Engineer: The target is a response regulator, a bacterial signalling protein of the kind usually switched by phosphorylation. The site we want a nanobody to cover mixes greasy side chains with both acids and bases. How does a binder bury the grease without stranding a charge?

Target sequence: MKVLLVDDEIEFVTTLSNRLGMRGIKTDVAYDGEQALERVKKDEPDVIVLDLKMPGLYGMEVLRRLSKTNPKIQVVILTGHGTDSDEEEAKRLKAFGYLRKPTDIETLADRIRGAYQYKMEQIMTAATFAEAGEFDTAKEFAKGAESPKTVGELFKGEDKEGKK

Starting nanobody, our first working design: DVQLVESGGGLVQPGGSLRLSCAASGDTISSYEMGWYRQAPGKQRELVATITSSGSAYYADSVKGRFTISRDNAKNTVYLQMNSLRPEDTAVYYCNAEPELSESGGPAYWGQGTLVTVSS

Analyst: By matching each patch in kind. Residues are numbered sequentially along each chain as shown, not by an antibody scheme. The target offers F12, L16, M22, I105 and L108 as grease, R19, R23 and K101 as bases, and E11, D104 and E106 as acids. In the starting model, the binder's L101 sits among F12, L16 and I105, its E33 forms salt bridges with R19 and R23, and its Y58 covers M22 and R23. Everything here, shapes and outcomes alike, is a structural model's likely but unverified prediction, not a measurement.

Engineer: Step 1 is L101S, in CDR3. What does the leucine touch, and is the variant a gain or a loss for binding, in your view?

Analyst: L101 packs against the target's F12, L16, T103, D104, I105 and L108, and its backbone hydrogen-bonds with the backbone of T103. Seemingly a loss, and a large one: predicted binding is far worse. The model finds no placement it trusts, so there are no new contacts to read. A small polar serine probably cannot replace leucine's greasy contact.

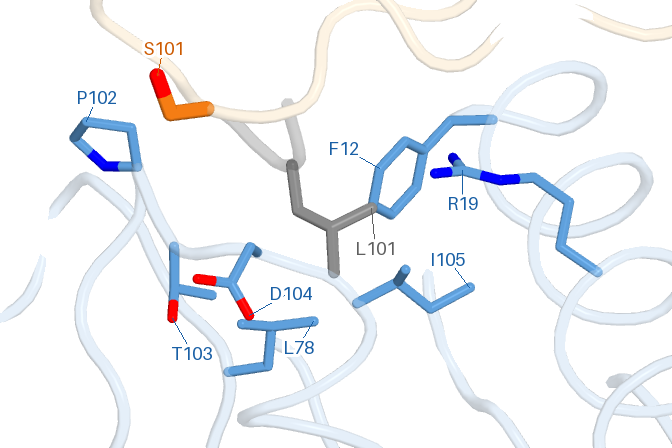
L101S on the starting pose, with the old side chain in gray, the new one in orange and the target's F12, R19, L78, P102, T103, D104 and I105 in blue. These views use one predicted model apiece and draw its polar contacts as dashes; some don't hold up in repeat predictions, and the text doesn't count them.

Engineer: The working design is still the starting one, then. Step 2 combines T50F and Y58D in CDR2 with E103L in CDR3. Is that something I'd regret ordering, binding-wise?

Analyst: T50 packs on the target's M22. Y58 packs on M22 and R23 and hydrogen-bonds to E106, while E103 rests on G80 and H81. Probably, yes: predicted binding gets far worse, again without a dependable pose. An aspartate at 58 would bring a negative charge towards E106, a plausible cost, but the three substitutions can't be separated.

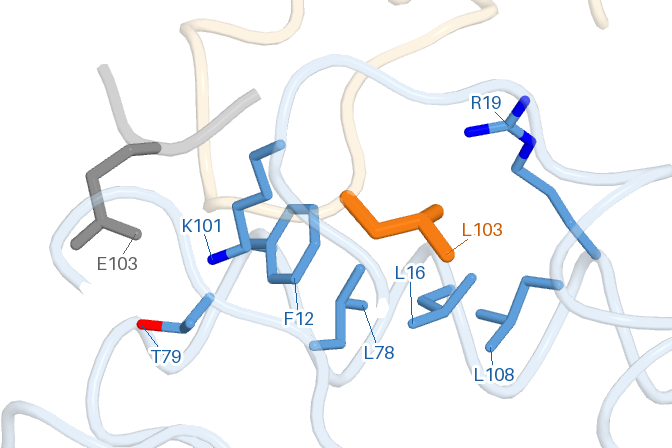
E103L on the earlier pose, with the target's F12, L16, R19, L78, T79, K101 and L108.

Engineer: Step 3 tries Y58W alone on the same working design. Claim: it's a better binder. Agree or disagree?

Analyst: The tyrosine has the contacts I just gave: M22, R23 and the hydrogen bond to E106. Disagree; the variant is predicted to bind far worse. The complex isn't modelled with confidence, and the contacts don't explain why one aromatic fails where another serves.

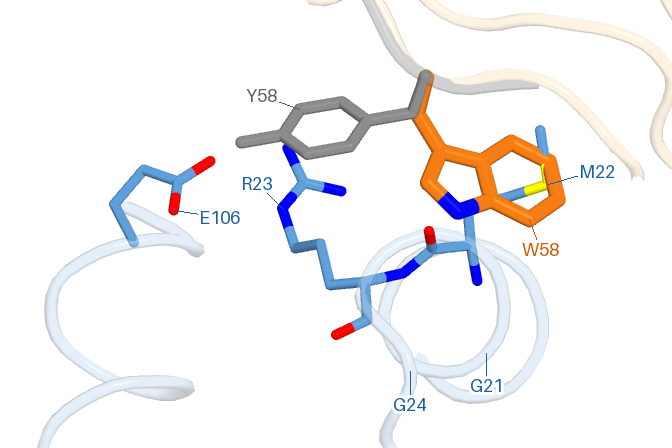
Y58W on the earlier pose, with the target's G21, M22, R23, G24 and E106.

Engineer: Step 4 is Y58D, E100F and E103A together, still on the starting design. What does that do to the binder's affinity for the target?

Analyst: Y58 and E103 have the roles already described, and E100 packs on the target's P102. The trio lowers predicted affinity by a wide margin, and the model commits to no binding mode. Aspartate near E106 is again a reasonable suspect, but no single substitution can be blamed.

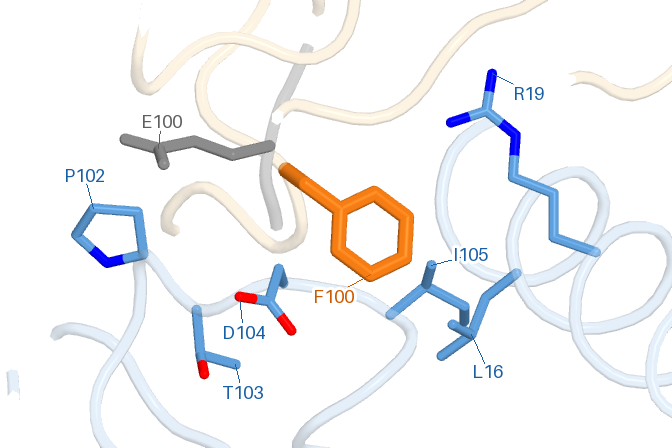
E100F, with the target's L16, R19, P102, T103, D104 and I105.

Engineer: Step 5 is A108G alone, late in CDR3. Harmful or helpful to the complex?

Analyst: A108 only grazes the target's E11. Helpful, by prediction: the variant ranks better and becomes the working design. G108 itself has no steady contact. Elsewhere, the binder's Y37 now packs on N18 and P107 on E11, while L101 loses I105. Glycine, lacking a side chain, may simply let the loop settle more easily.

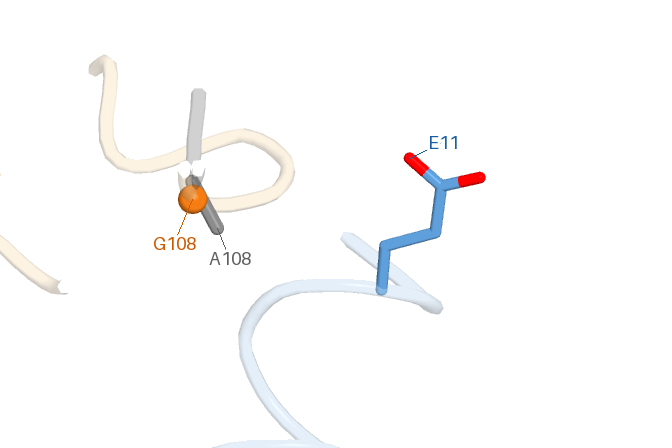
A108G, with the target's E11.

Engineer: With G108 carried forward, step 6 is T50E. Would you expect it to help this binder engage the target?

Analyst: T50 still packs on the target's M22. No, it should hinder engagement severely, according to the model, which offers no reliable pose. Setting a charged side chain against greasy M22 is a likely penalty.

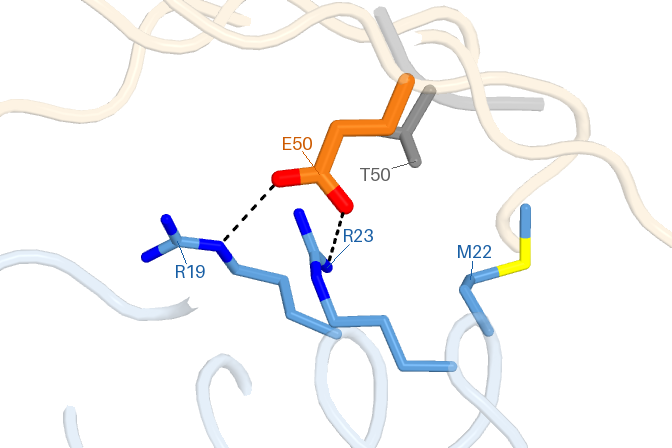
T50E, with the target's R19, M22 and R23.

Engineer: Step 7 goes onto the G108 design: T52N in CDR2, with E98Q and E100L in CDR3. Gain or loss?

Analyst: T52 lightly touches the target's R23 and E106, E98 packs on T15 and R19, and E100 packs on P102. Seemingly a gain: predicted binding is better, and all three substitutions are carried forward. N52 now hydrogen-bonds to E106, Q98 keeps R19 but drops T15, and L100 reaches T103 and D104 as well as P102. L101 regains I105, though Y37 loses N18. The wider contact at 100 suits an uncharged, greasy side chain, but the credit is shared.

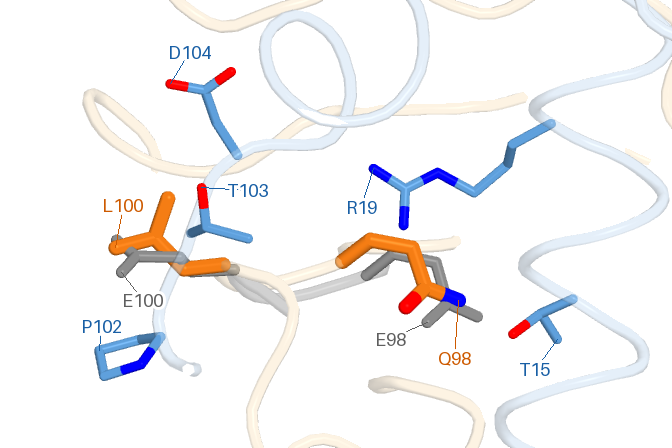
E100L and E98Q, with the target's T15, R19, P102, T103 and D104.

Engineer: Step 8 puts P99S, L100E and P107R on that new working design. Would I regret ordering it?

Analyst: P99 brushes the target's R19, L100 packs on P102, T103 and D104, and P107 packs on E11. Probably: binding is predicted to be worse, though not drastically. S99 still brushes R19, E100 keeps only P102, and R107 has no steady contact. L101 also loses I105, and E103 its packing on K101. An acid at 100 sits poorly near D104, which may contribute, but the substitutions came together.

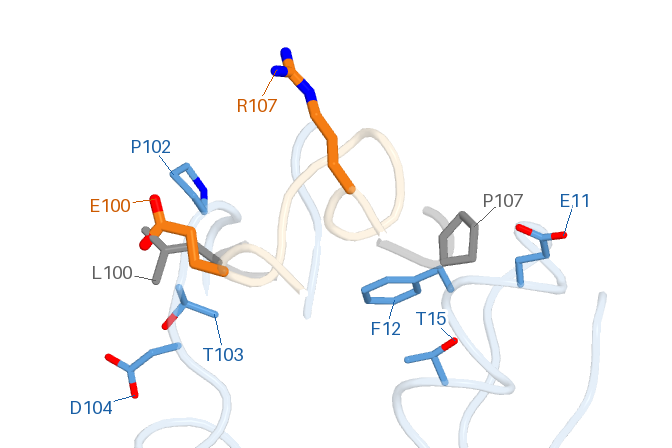
L100E and P107R, with the target's E11, F12, T15, P102, T103 and D104.

Engineer: So the working design keeps L100 and P107. Claim: step 9, Y58G, makes a better binder. Agree?

Analyst: Y58 packs on the target's M22 and R23 and hydrogen-bonds to E106. Disagree; it is predicted to bind worse. G58 merely grazes M22, and E103 loses its packing and salt bridge with K101. Removing the whole side chain likely costs the aromatic cover over M22 and R23.

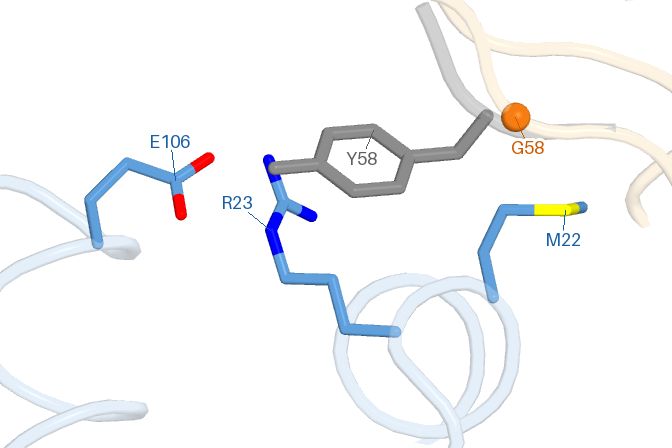
Y58G, with the target's M22, R23 and E106.

Engineer: Step 10 is L100Y, S102A and G106F, on the same working design. What happens to affinity?

Analyst: L100 packs on the target's P102, T103 and D104. S102 lightly meets F12, K101 and P102, and G106 lightly meets E11 and F12. Predicted affinity drops sharply. Y100 keeps all its partners, A102 loses P102, and F106 retains only a light touch on F12. E33 stops packing on R19, and E103's side chain loses its hydrogen bond to the backbone of G80. These losses only partly account for so large a drop.

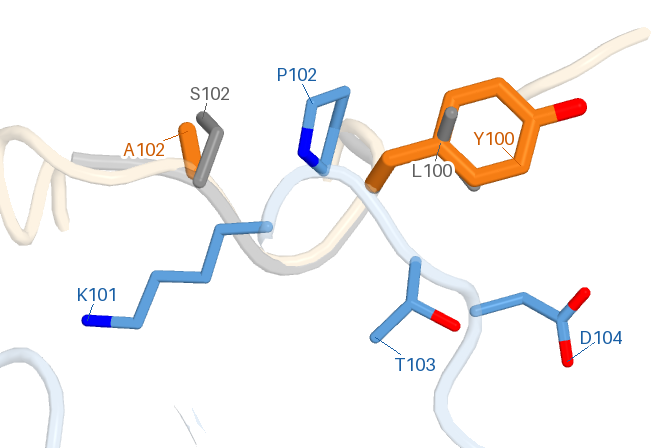
L100Y and S102A, with the target's K101, P102, T103 and D104.

Engineer: Step 11 pairs S56T in CDR2 with S102G in CDR3. Harmful or helpful?

Analyst: S56 has no steady contact, and S102 has the light touches just listed. Helpful, the model suggests: the pair ranks better and is carried forward. Yet T56 still touches nothing steadily, and G102 gives up P102. E33 loses its packing on R19, L101 loses D104, and E103 its salt bridge with K101. The contacts don't explain this gain.

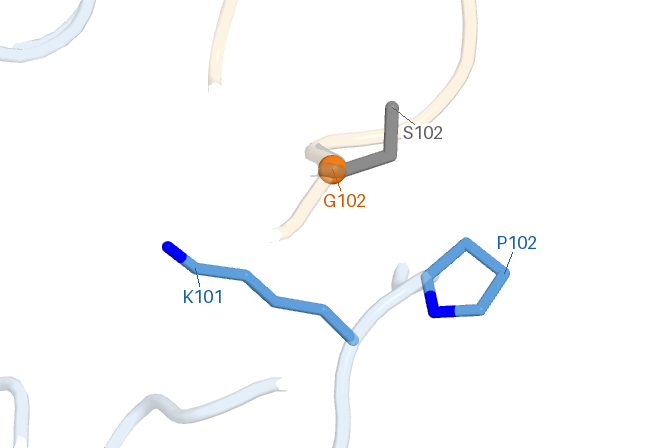
S102G, with the target's K101 and P102.

Engineer: Step 12 is L101N on the updated working design. Would you expect it to help?

Analyst: L101 packs on the target's F12, L16, T103, I105 and L108, with its backbone bond to T103. No, engagement should suffer badly, by prediction. N101 only grazes P102, and L100 loses P102 too. A polar amide is probably a poor tenant for a greasy pocket.

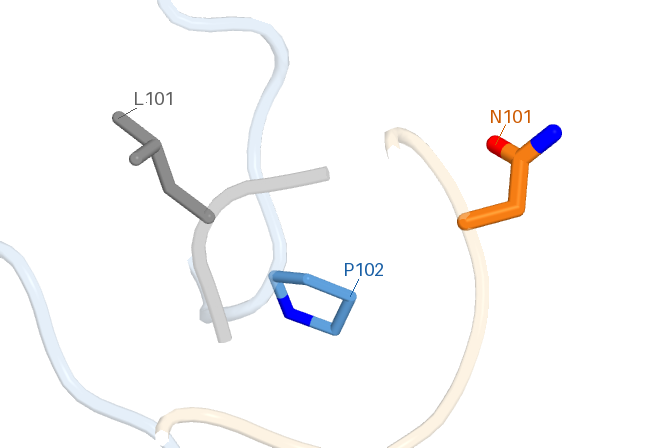
L101N, with the target's P102.

Engineer: L101 stays. Step 13 is Y58W, L100M and P107R. Gain or loss?

Analyst: Y58 and L100 have their earlier contacts, and P107 packs on the target's E11. Seemingly a gain: predicted binding is better, and the trio joins the working design. W58 still covers M22 and R23 but gives up the hydrogen bond to E106. M100 keeps P102, T103 and D104, and R107 lightly touches E11. E33 packs on R19 again, and L101 on D104. Methionine, like leucine, is greasy enough for site 100, though no single change earns the credit.

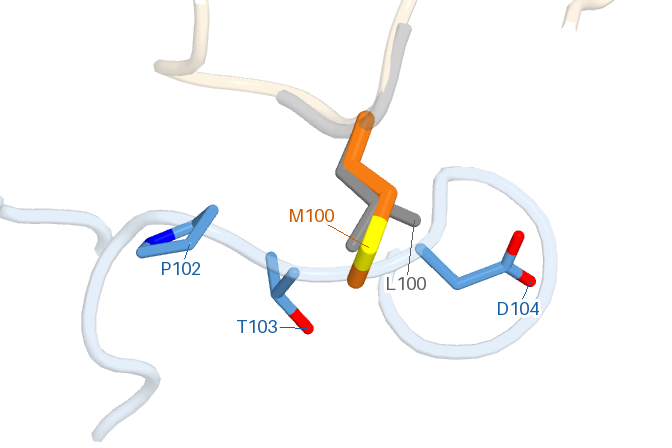
L100M, with the target's P102, T103 and D104.

Engineer: Step 14 is T50Y, W58S and L101Q on that design. One to regret?

Analyst: T50 packs on the target's M22, W58 on M22 and R23, and L101 fills its usual greasy pocket. Probably; binding is predicted to get far worse, with no pose worth interpreting. Polar glutamine in place of L101 is a likely contributor, but not an isolated one.

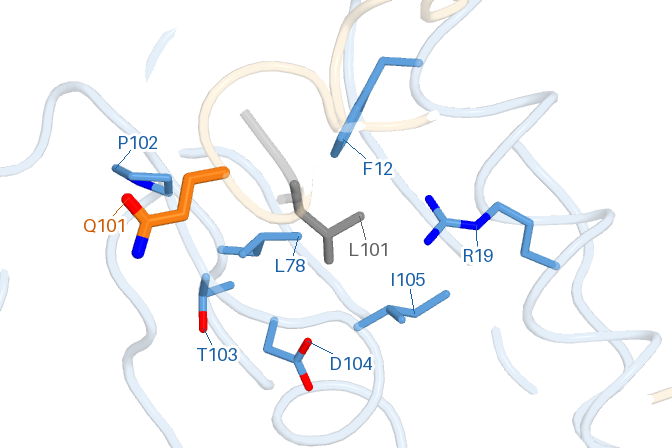
L101Q on the earlier pose, with the target's F12, R19, L78, P102, T103, D104 and I105.

Engineer: Step 15 is G102S with G108L, again on the working design. Claim: it binds better. Agree?

Analyst: G102 lightly touches the target's F12 and K101, and G108 lightly touches E11. Disagree; it is predicted to bind far worse. S102 keeps its light touches, while the binder's new L108 packs on E11 and T15. Q98 gains a hydrogen bond to R19, and E103 swaps P102 for G80. More contact hasn't meant better predicted binding; greasy leucine against charged E11 may be a poor match.

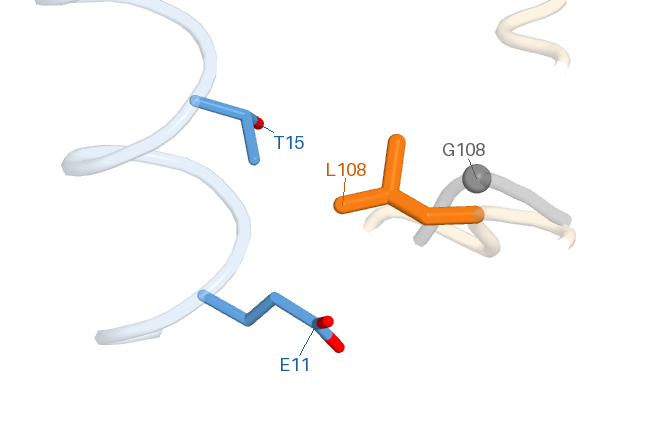
G108L, with the target's E11 and T15.

Engineer: Step 16 is E33L, L101E and R107M. What does it do to affinity?

Analyst: E33 packs on the target's R19 and forms salt bridges with R19 and R23, despite lying near E106. L101 fills the greasy pocket, and R107 lightly touches E11. The trio lowers predicted affinity greatly, and no binding mode is credible. It removes a negative charge facing two arginines and puts one among greasy residues; either could hurt.

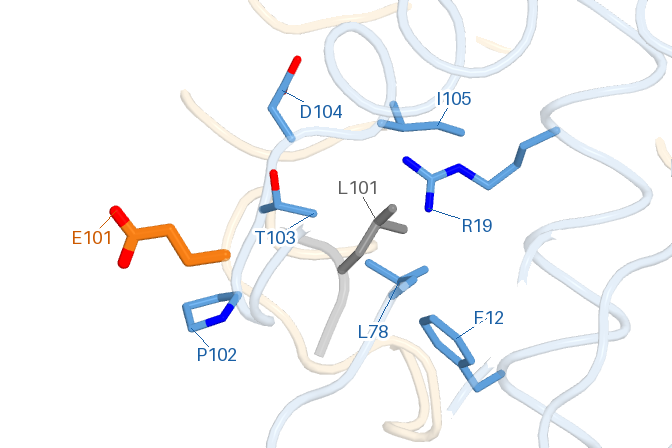
L101E on the earlier pose, with the target's F12, R19, L78, P102, T103, D104 and I105.

Engineer: Which design stands as the overall best?

Analyst: The one from step 13, predicted to bind far better than the start. It carries T52N, S56T, Y58W, E98Q, E100M, S102G, P107R and A108G.

Final sequence: DVQLVESGGGLVQPGGSLRLSCAASGDTISSYEMGWYRQAPGKQRELVATINSSGTAWYADSVKGRFTISRDNAKNTVYLQMNSLRPEDTAVYYCNAQPMLGESGGRGYWGQGTLVTVSS

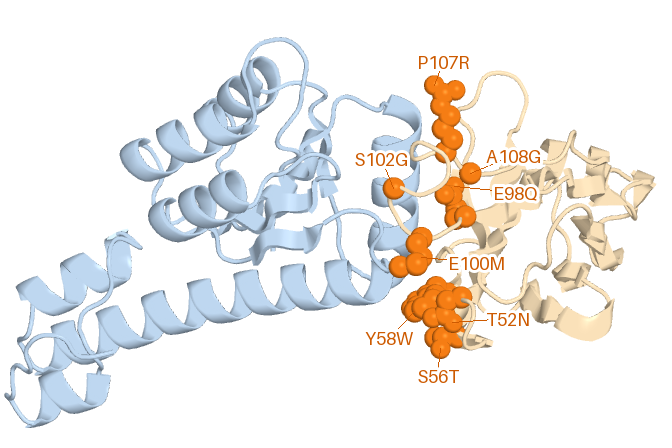
The whole final complex, with the target in pale blue, the binder in pale orange and the side chains that differ from the start as orange spheres.

Engineer: What does this target want from a binder?

Analyst: The predictions favor a greasy anchor at 101 above all. Serine and asparagine each fail there alone, and glutamine and glutamate fail in combinations, so avoid polar or charged replacements. Keep an acid at 33 for R19 and R23, though its loss was tested only alongside other changes.

Position 58 favors a broad aromatic over M22 and R23. Glycine is worse, and tryptophan depends on context: it fails alone on the starting design but sits in the best one. Keep position 50 small: glutamate fails alone, and phenylalanine and tyrosine fail in combinations.

At 100, leucine and methionine both appear in improved designs, while a return to glutamate came with a loss. Asparagine at 52 offers E106 a hydrogen bond, but its own share of the gain is unknown. Glycine at 108 is the clearest small gain in bulk removed, since it helps alone; leucine there came with a large loss. Arginine at 107 appears in both a worse and a better combination, so its value remains open.